# Reading a nanobody interface one mutation at a time

The target is a Costars family protein from Oryzinae, possibly one domain of it.

Target sequence: MNVEEEVGKLKEEIQRLGQKQPDGSYKVTFGVIFNDDRCANIFEALVGTLRAAKKRKIVKYDGELLLQGAHDNVEITLLPPPAVAAA

Starting nanobody: QVQLVESGGGLVQAGGSLRLSCAASGRIDGPYRMGWFRQAPGKEREFVAVVASSEDVSDYAHSVKGRFTISRDNAKNTVYLQMNSLKPEDTAVYYCAVILLRPGRPMYYYWGQGTQVTVSS

The predicted pose of the binder on its target:
């Protein structure tokens, strides 16, 4: 699976697992994503996919090398799409 | 079958420096990280720093960022923690870890025995 595909699926899974915010973003912790059975079958290298999404400004979170256990409570924010001409 | 040996702990005054070393021996199959954790009396073990040799990337706990530096010697399979500007709250047993990244499975931790760092005021 290529990086673009994995980032696309990451966006879908964060929306499924996370809580929608008033500004249209979604929030979920790293541990919730990592321990989810569906995500375990989708992502071979979840930390790498998260880093790619962060570099593309699709998600934000503190840190670079998230570790299961140590960073389970790190909050991942799926950012809303950049503002364009709104209706 | 990974064995980790820490060294370099000791007693130091606040503001001082220490350098911890951890040599890993044994076979490590697959991608892994090396890192440092610490445990103060009455507290849970907490993350300090981690490094990925293949990506030249490191990460730090917020409380130590700017003061501690993790580095690695790939030829010796050894990780170091340079601790500068030490504070009494840095007092803890410091544990070296090898964190095995297993696709589709939980990460697996190999732990060292720990080395005591005591920072006096």

Nobody measured binding here: both the structures and the effects described below were computed by a structure prediction model. Residues are numbered sequentially along each chain.

## 1. P103Y

The first variant replaced P103, in the binder's CDR3, with tyrosine. It was predicted to underperform the reference, which at this point was the starting design. P103 had only lightly touched the target's E44, and with Y103 the model found no binding pose it could trust. Tyrosine is much bulkier than proline, so it may simply have been too large for this spot beside E44. The reference stayed as it was.

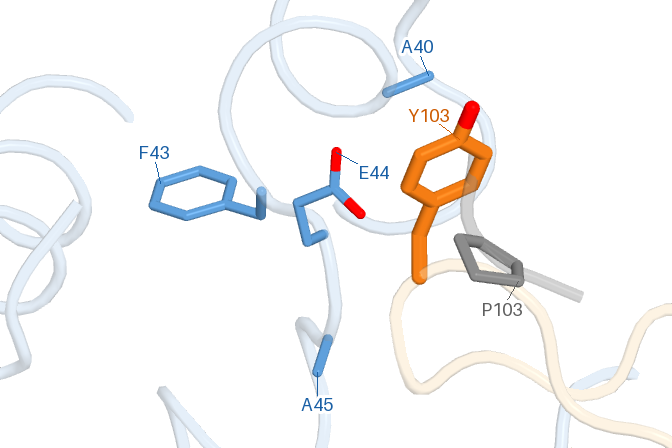
Close-up of P103Y near the target's A40, F43, E44 and A45, with the old side chain in gray, the new one in orange and the target's residues in blue, the variant laid onto the earlier design's pose. In every panel, a dashed line is a polar contact in that particular model; some don't hold up in repeat predictions, and the text doesn't count them.

## 2. Y109L

Next, Y109, near the end of CDR3, became leucine. The variant's grip on the target was predicted to loosen. In the reference, the Y109 side chain hydrogen-bonded to the backbone of the target's Q68. Leucine has no polar group with which to make that bond, which probably contributed to the loss. The model did not settle on a reliable pose for the variant, so its new contacts can't be read. Y109 was kept.

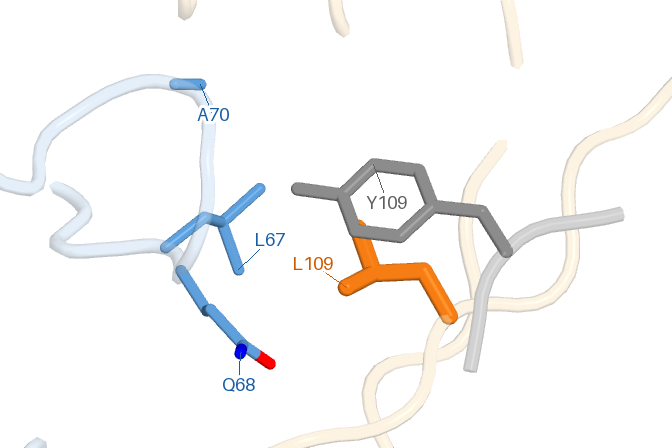
Close-up of Y109L near the target's L67, Q68 and A70.

## 3. R33H

This mutation exchanged R33, in CDR1, for histidine. Here R33H was predicted to raise binding. The arginine had only grazed the target's L65; the histidine made light contact with both L65 and L67. Elsewhere, the binder's V57 came to rest against the target's R51. Histidine is smaller than arginine and usually carries less charge, which may suit a surface lined with leucines better, though the contact gains were modest. R33H was carried forward into the reference.

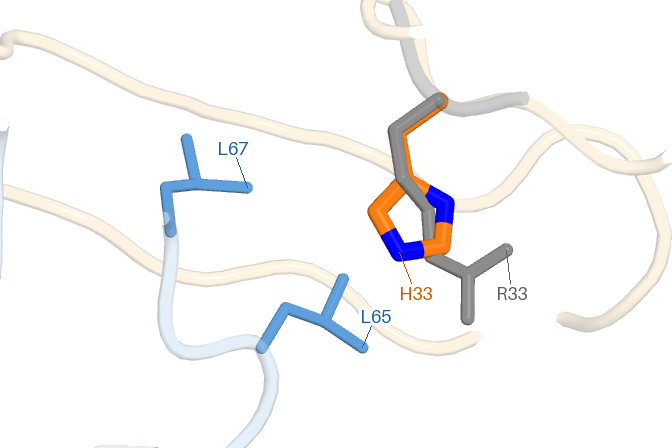
Close-up of R33H near the target's L65 and L67.

## 4. D59N

D59, in CDR2, became asparagine, a side chain of nearly the same size but without the negative charge. With D59N, the predicted association with the target seemed to deteriorate badly. D59 had lain against the target's G63 and E64 while its side chain hydrogen-bonded to the backbone of E64 and L65. With N59, no dependable pose emerged. Since the two side chains are so alike in size, the missing charge is the likeliest culprit. The reference kept D59.

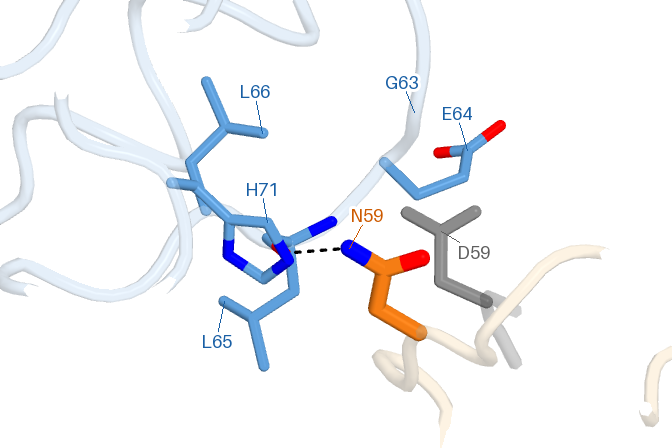
Close-up of D59N near the target's G63, E64, L65, L66 and H71.

## 5. S53M

S53, also in CDR2, was changed to methionine. By prediction this was likely an improvement, and a large one. The contacts don't explain it: neither S53 nor M53 held any lasting contact with the target, and the one recorded change was a loss, as the binder's V57 no longer rested against the target's R51. The benefit may have come from within the binder itself, but nothing here shows that. S53M joined R33H in the reference.

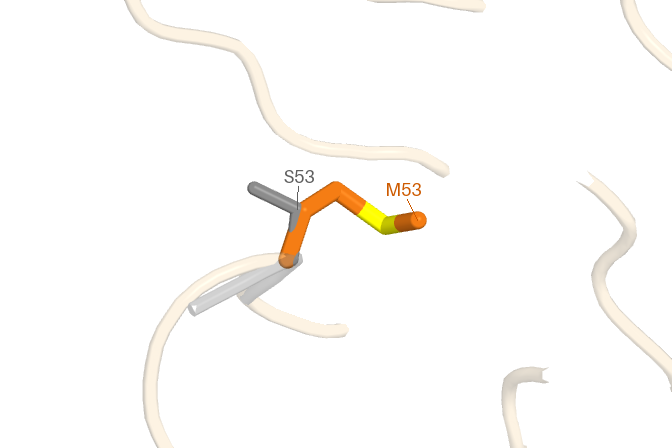
Close-up of S53M, with no target residue close enough to be drawn.

## 6. P106Y

In CDR3, P106 was replaced by tyrosine. The variant was predicted to underperform the reference. P106 had lightly touched the target's F34 and Q68; Y106 kept only the touch on F34. The neighboring R105 of the binder moved against the target's F34 and A40, while the binder's framework residue F37 lost its contact with the target's A70. A bulkier side chain may have shifted the loop, trading some contacts for others at a net cost. P106 remained.

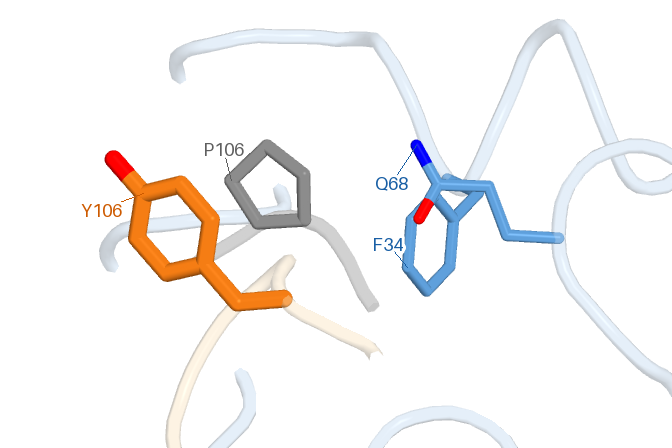
Close-up of P106Y near the target's F34 and Q68.

## 7. V50S

V50, in CDR2, became serine, which is smaller and polar. The variant's grip on the target was predicted to loosen greatly. V50 had sat against the target's L65 and L67, a greasy side chain facing two others. Serine offers little for leucines to bury against, which is a reasonable explanation for the drop. The model could not place the variant with confidence, so no replacement contacts can be described. The reference kept V50.

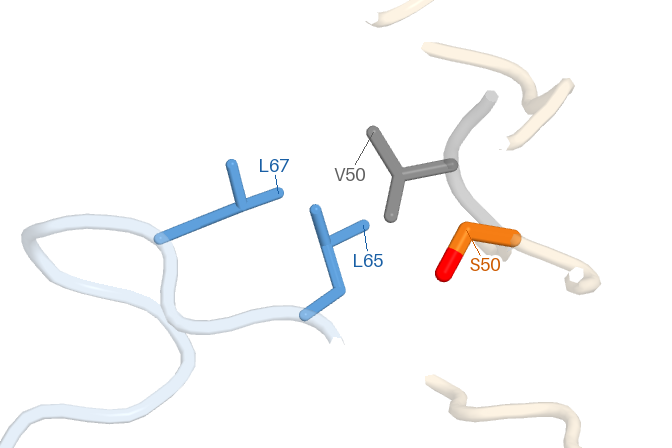
Close-up of V50S near the target's L65 and L67.

## 8. Y109E

Position 109 came up again, this time with glutamate in place of tyrosine. Here Y109E was predicted to lower binding by a wide margin. The hydrogen bond from the Y109 side chain to the backbone of Q68 disappeared, and E109 made no lasting contact of its own. The binder's Y108 formed a side-chain hydrogen bond to the Q68 backbone instead, but that did not rescue the variant, and F37 lost its contact with the target's A70. Glutamate can hydrogen-bond, so polarity alone was evidently not enough; its charge and lack of an aromatic ring may both have counted against it. Y109 stayed.

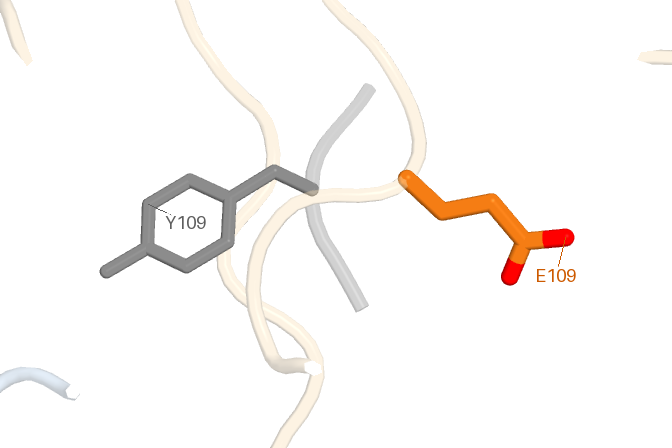
Close-up of Y109E, with the old binder laid onto the new pose and no target residue close enough to be drawn.

## 9. D59G

D59 was tested again, now as glycine, which removes the side chain altogether. With D59G, the predicted association with the target seemed to deteriorate severely. The contacts with G63 and E64 were gone, as were the hydrogen bonds to the backbone of E64 and L65, and nothing took their place. The binder's F37 also came away from the target's A70. With no side chain, glycine could supply neither the charge nor the hydrogen bonds of aspartate. The reference was unchanged.

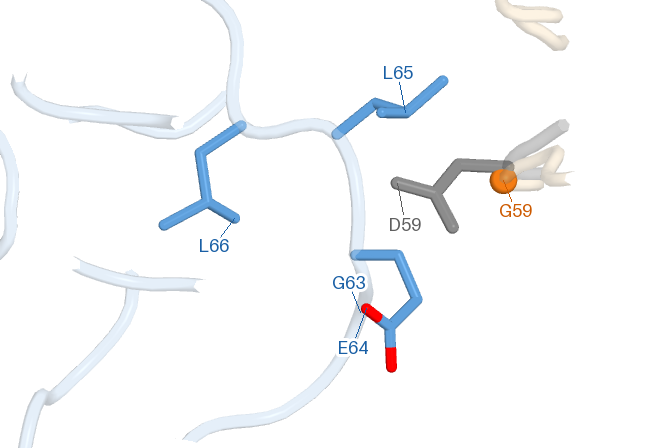
Close-up of D59G near the target's G63, E64, L65 and L66.

## 10. P106N

P106 returned as well, this time as asparagine, which is smaller than tyrosine and polar. The mutation was likely a setback, according to the prediction. That is hard to read from the contacts: N106 touched the target's F34 and Q68 as lightly as proline had, and the binder's R105 even gained a salt bridge with the target's D37. An added charge pair, then, does not guarantee a better prediction. P106 was kept.

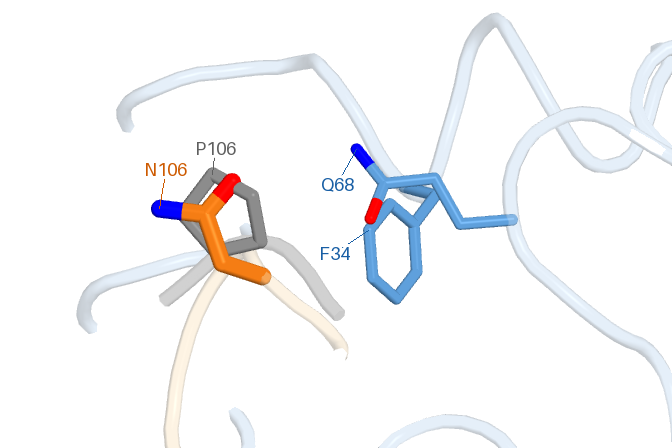
Close-up of P106N near the target's F34 and Q68.

## 11. V57L

In CDR2, V57 was lengthened to leucine. The variant was predicted to underperform the reference. Again the contacts point the other way: V57 had rested against the target's E64 and L65, and L57 kept both while adding R51. The extra bulk may have carried a cost that a contact list doesn't show. More contact was not better here, and the valine remained.

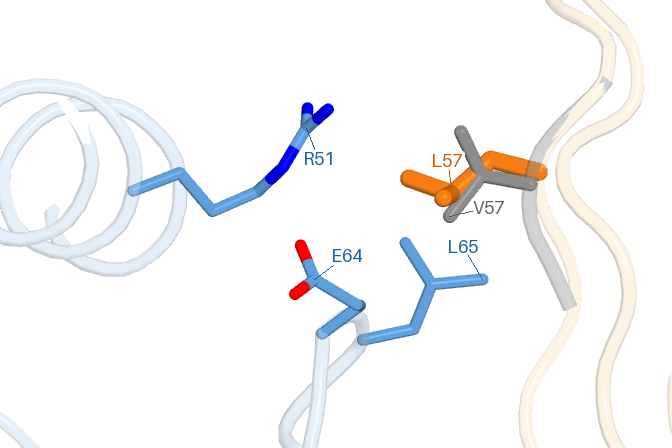
Close-up of V57L near the target's R51, E64 and L65.

## 12. I99T

I99, in CDR3, became threonine, which is also branched but carries a hydroxyl group. The variant's grip on the target was predicted to loosen greatly. I99 had nestled against the target's L67, and the model found no trustworthy pose once threonine replaced it. Putting a more polar side chain against a leucine probably weakened a greasy contact, much as serine may have done at position 50. I99 stayed in the reference.

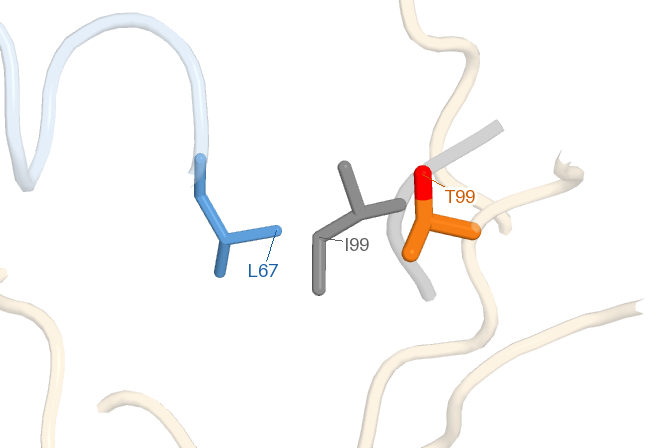
Close-up of I99T near the target's L67.

## 13. E55F

E55, in CDR2, was swapped for phenylalanine, exchanging a negative charge for an aromatic ring. Here E55F was predicted to lower binding sharply. E55 had formed a salt bridge with the target's R51; F55 made no lasting contact with the target. The binder's V57 moved against R51, but A52 lost its place against L65. Phenylalanine has no charge to pair with arginine, which is the simplest explanation for the loss. The reference kept E55.

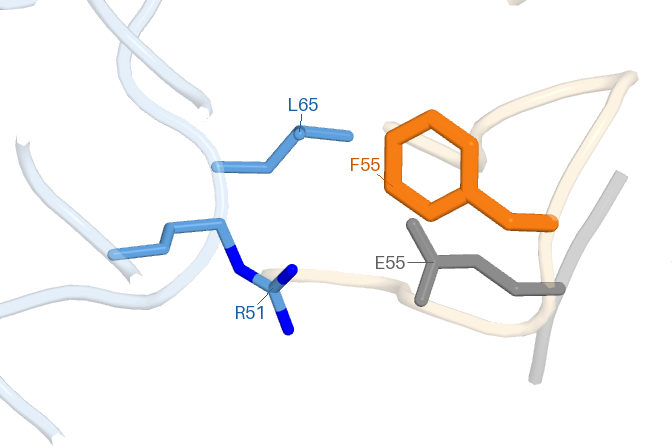
Close-up of E55F near the target's R51 and L65.

## 14. D59T

A third replacement for D59 was threonine. With D59T, the predicted association with the target seemed to deteriorate heavily. This variant is instructive because T59 kept the side-chain hydrogen bonds to the backbone of E64 and L65. It gave up the contacts with G63 and E64, lay against L65 instead, and V57 gained contact with R51. Those hydrogen bonds were therefore not sufficient on their own, and the lost negative charge again looks like a plausible reason. D59 remained.

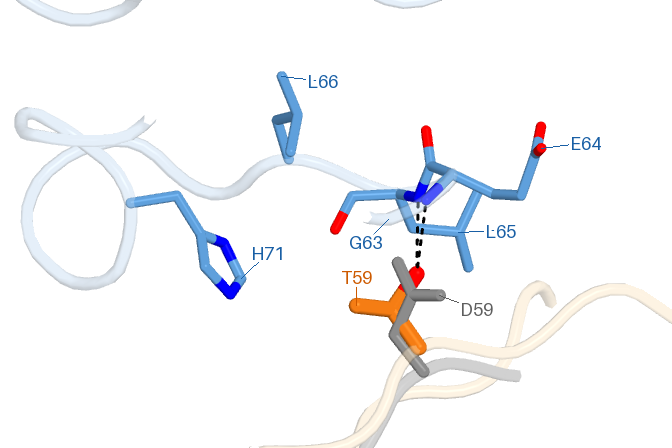
Close-up of D59T near the target's G63, E64, L65, L66 and H71.

## 15. M107H

M107, in CDR3, became histidine. By prediction this was likely a serious setback. M107 had lain against the target's F34, L67 and Q68, with its own backbone hydrogen-bonded to Q68. H107 kept that backbone bond and the contacts with L67 and Q68 but lost F34, while the binder's D59 gained contact with L65. Histidine is more polar than methionine, and probably a poorer partner for the phenylalanine. M107 was retained.

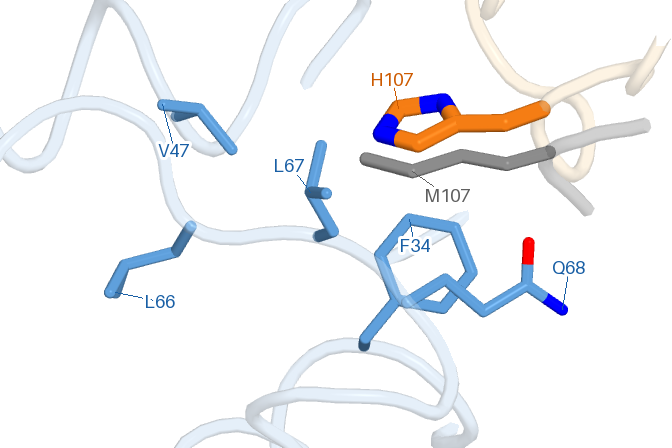
Close-up of M107H near the target's F34, V47, L66, L67 and Q68.

## 16. G104H

G104, in CDR3, was given a side chain by changing it to histidine. The variant was predicted to outperform the reference. G104 had only brushed the target's A40, F43 and E44. The H104 side chain hydrogen-bonded to the backbone of A40 and F43, and the residue lay against E44, with a further hydrogen bond between its backbone and that of E44. A polar side chain that can reach exposed backbone is a likely source of the gain. G104H entered the reference alongside R33H and S53M.

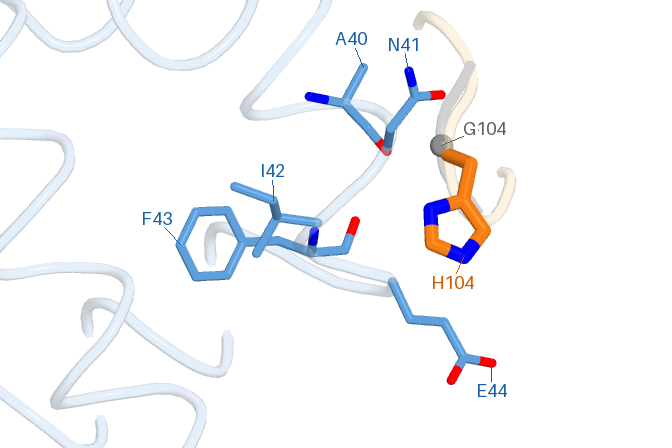
Close-up of G104H near the target's A40, N41, I42, F43 and E44.

## 17. H104R

The new H104 was then changed to arginine, which is longer and positively charged. The variant's grip on the target was predicted to loosen. R104 kept the contact with E44 and the backbone-to-backbone hydrogen bond there, but its side chain bonded to the backbone of N41 rather than to that of A40 and F43. The longer side chain may have overreached the two positions that histidine served. H104 stayed.

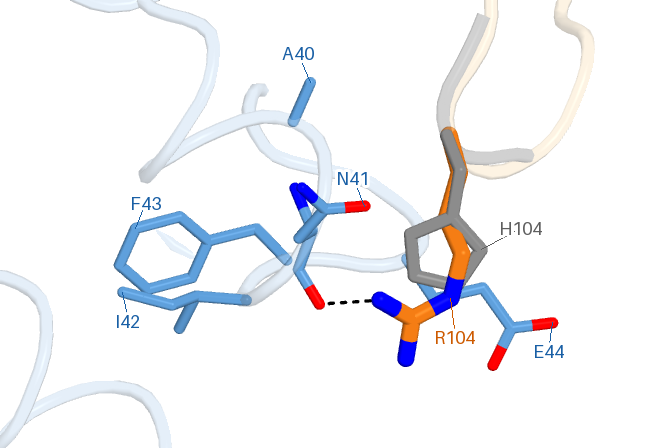
Close-up of H104R near the target's A40, N41, I42, F43 and E44.

## 18. R105L

Next door in CDR3, R105 became leucine, losing its positive charge. Here R105L was predicted to keep binding about steady. Arginine had touched the target's F34 only lightly, and leucine did the same. With so little contact on either side of the change, a small effect is unsurprising, and the charge seems to have mattered little in this setting. The reference kept R105.

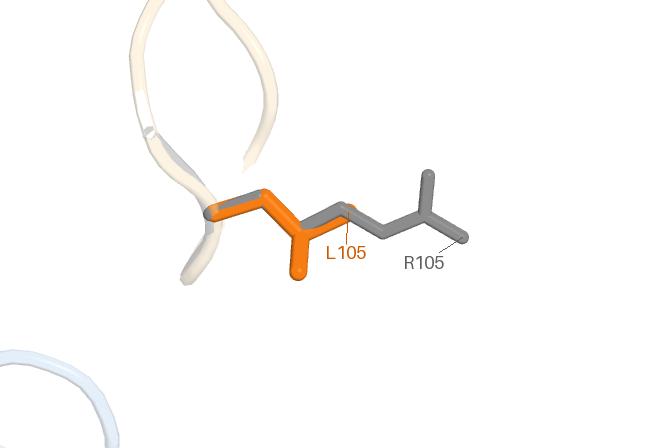
Close-up of R105L, with no target residue close enough to be drawn.

## 19. D59Y

D59 was replaced once more, by tyrosine, which is large, aromatic and uncharged. With D59Y, the predicted association with the target seemed to deteriorate drastically. Aspartate's contacts with G63 and E64 and its hydrogen bonds to the backbone of E64 and L65 had no readable successor, because the model reached no reliable pose. Tyrosine brings a hydroxyl group but no negative charge, and its bulk may have added to the problem. D59 held its place.

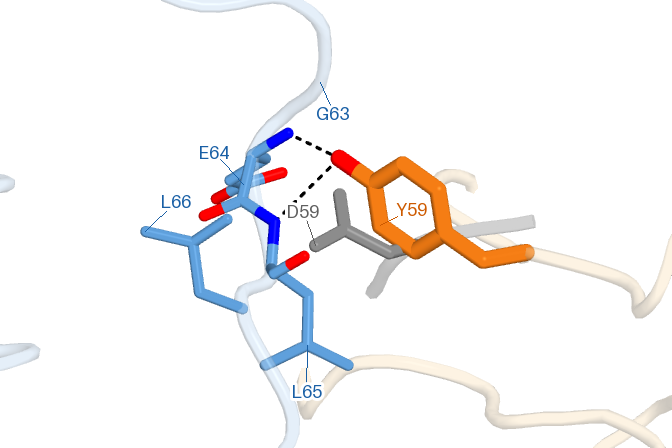
Close-up of D59Y near the target's G63, E64, L65 and L66.

## The design that came out ahead

The best design overall was the reference from variant 16, carrying R33H, S53M and G104H. It was predicted to bind far better than the starting nanobody.

Final nanobody: QVQLVESGGGLVQAGGSLRLSCAASGRIDGPYHMGWFRQAPGKEREFVAVVAMSEDVSDYAHSVKGRFTISRDNAKNTVYLQMNSLKPEDTAVYYCAVILLRPHRPMYYYWGQGTQVTVSS

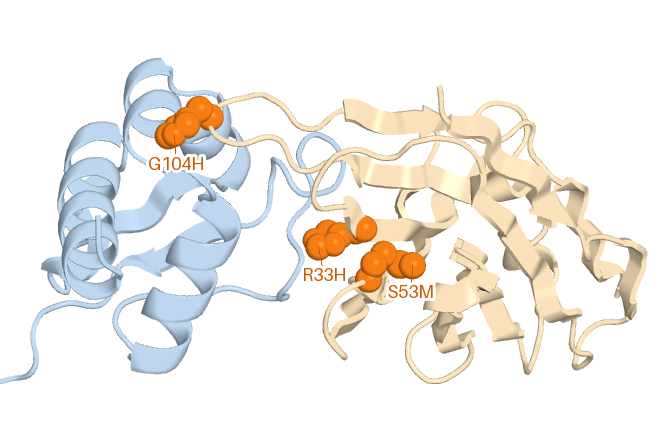
The whole final complex, with the target in pale blue, the binder in pale orange and the side chains that differ from the start as orange spheres.

## What this target wants from a binder

The predictions favor a binder that presents greasy side chains to the target's L65 and L67. V50 and I99 fill that role, and polar replacements at either were predicted to be very costly. M107 extends the greasy surface to F34, where histidine fared far worse. V57 also belongs here, but leucine did not improve on it. F47 and A52 touch the same region, though neither was tested.

Around that core, charge and hydrogen bonding matter at particular points. Position 59 wants aspartate: asparagine, glycine, threonine and tyrosine all did far worse, and threonine did so even with its hydrogen bonds intact. Position 55 wants a negative charge facing R51, judging by the one replacement tried. Position 109 favors tyrosine, whose side chain bonds to the backbone of Q68; neither leucine nor glutamate could stand in for it.

The target's loop from A40 to E44 rewards a histidine at 104, which was predicted to beat both glycine and arginine. Histidine also did better than arginine at 33. Methionine at 53 helped greatly for reasons the contacts don't reveal, so it is a result to reuse with caution rather than a rule.

The predictions advise against replacing the prolines at 103 and 106 with the residues tried here, while 105 appears tolerant. They also warn against counting contacts: V57L and P106N both gained some and still came out behind.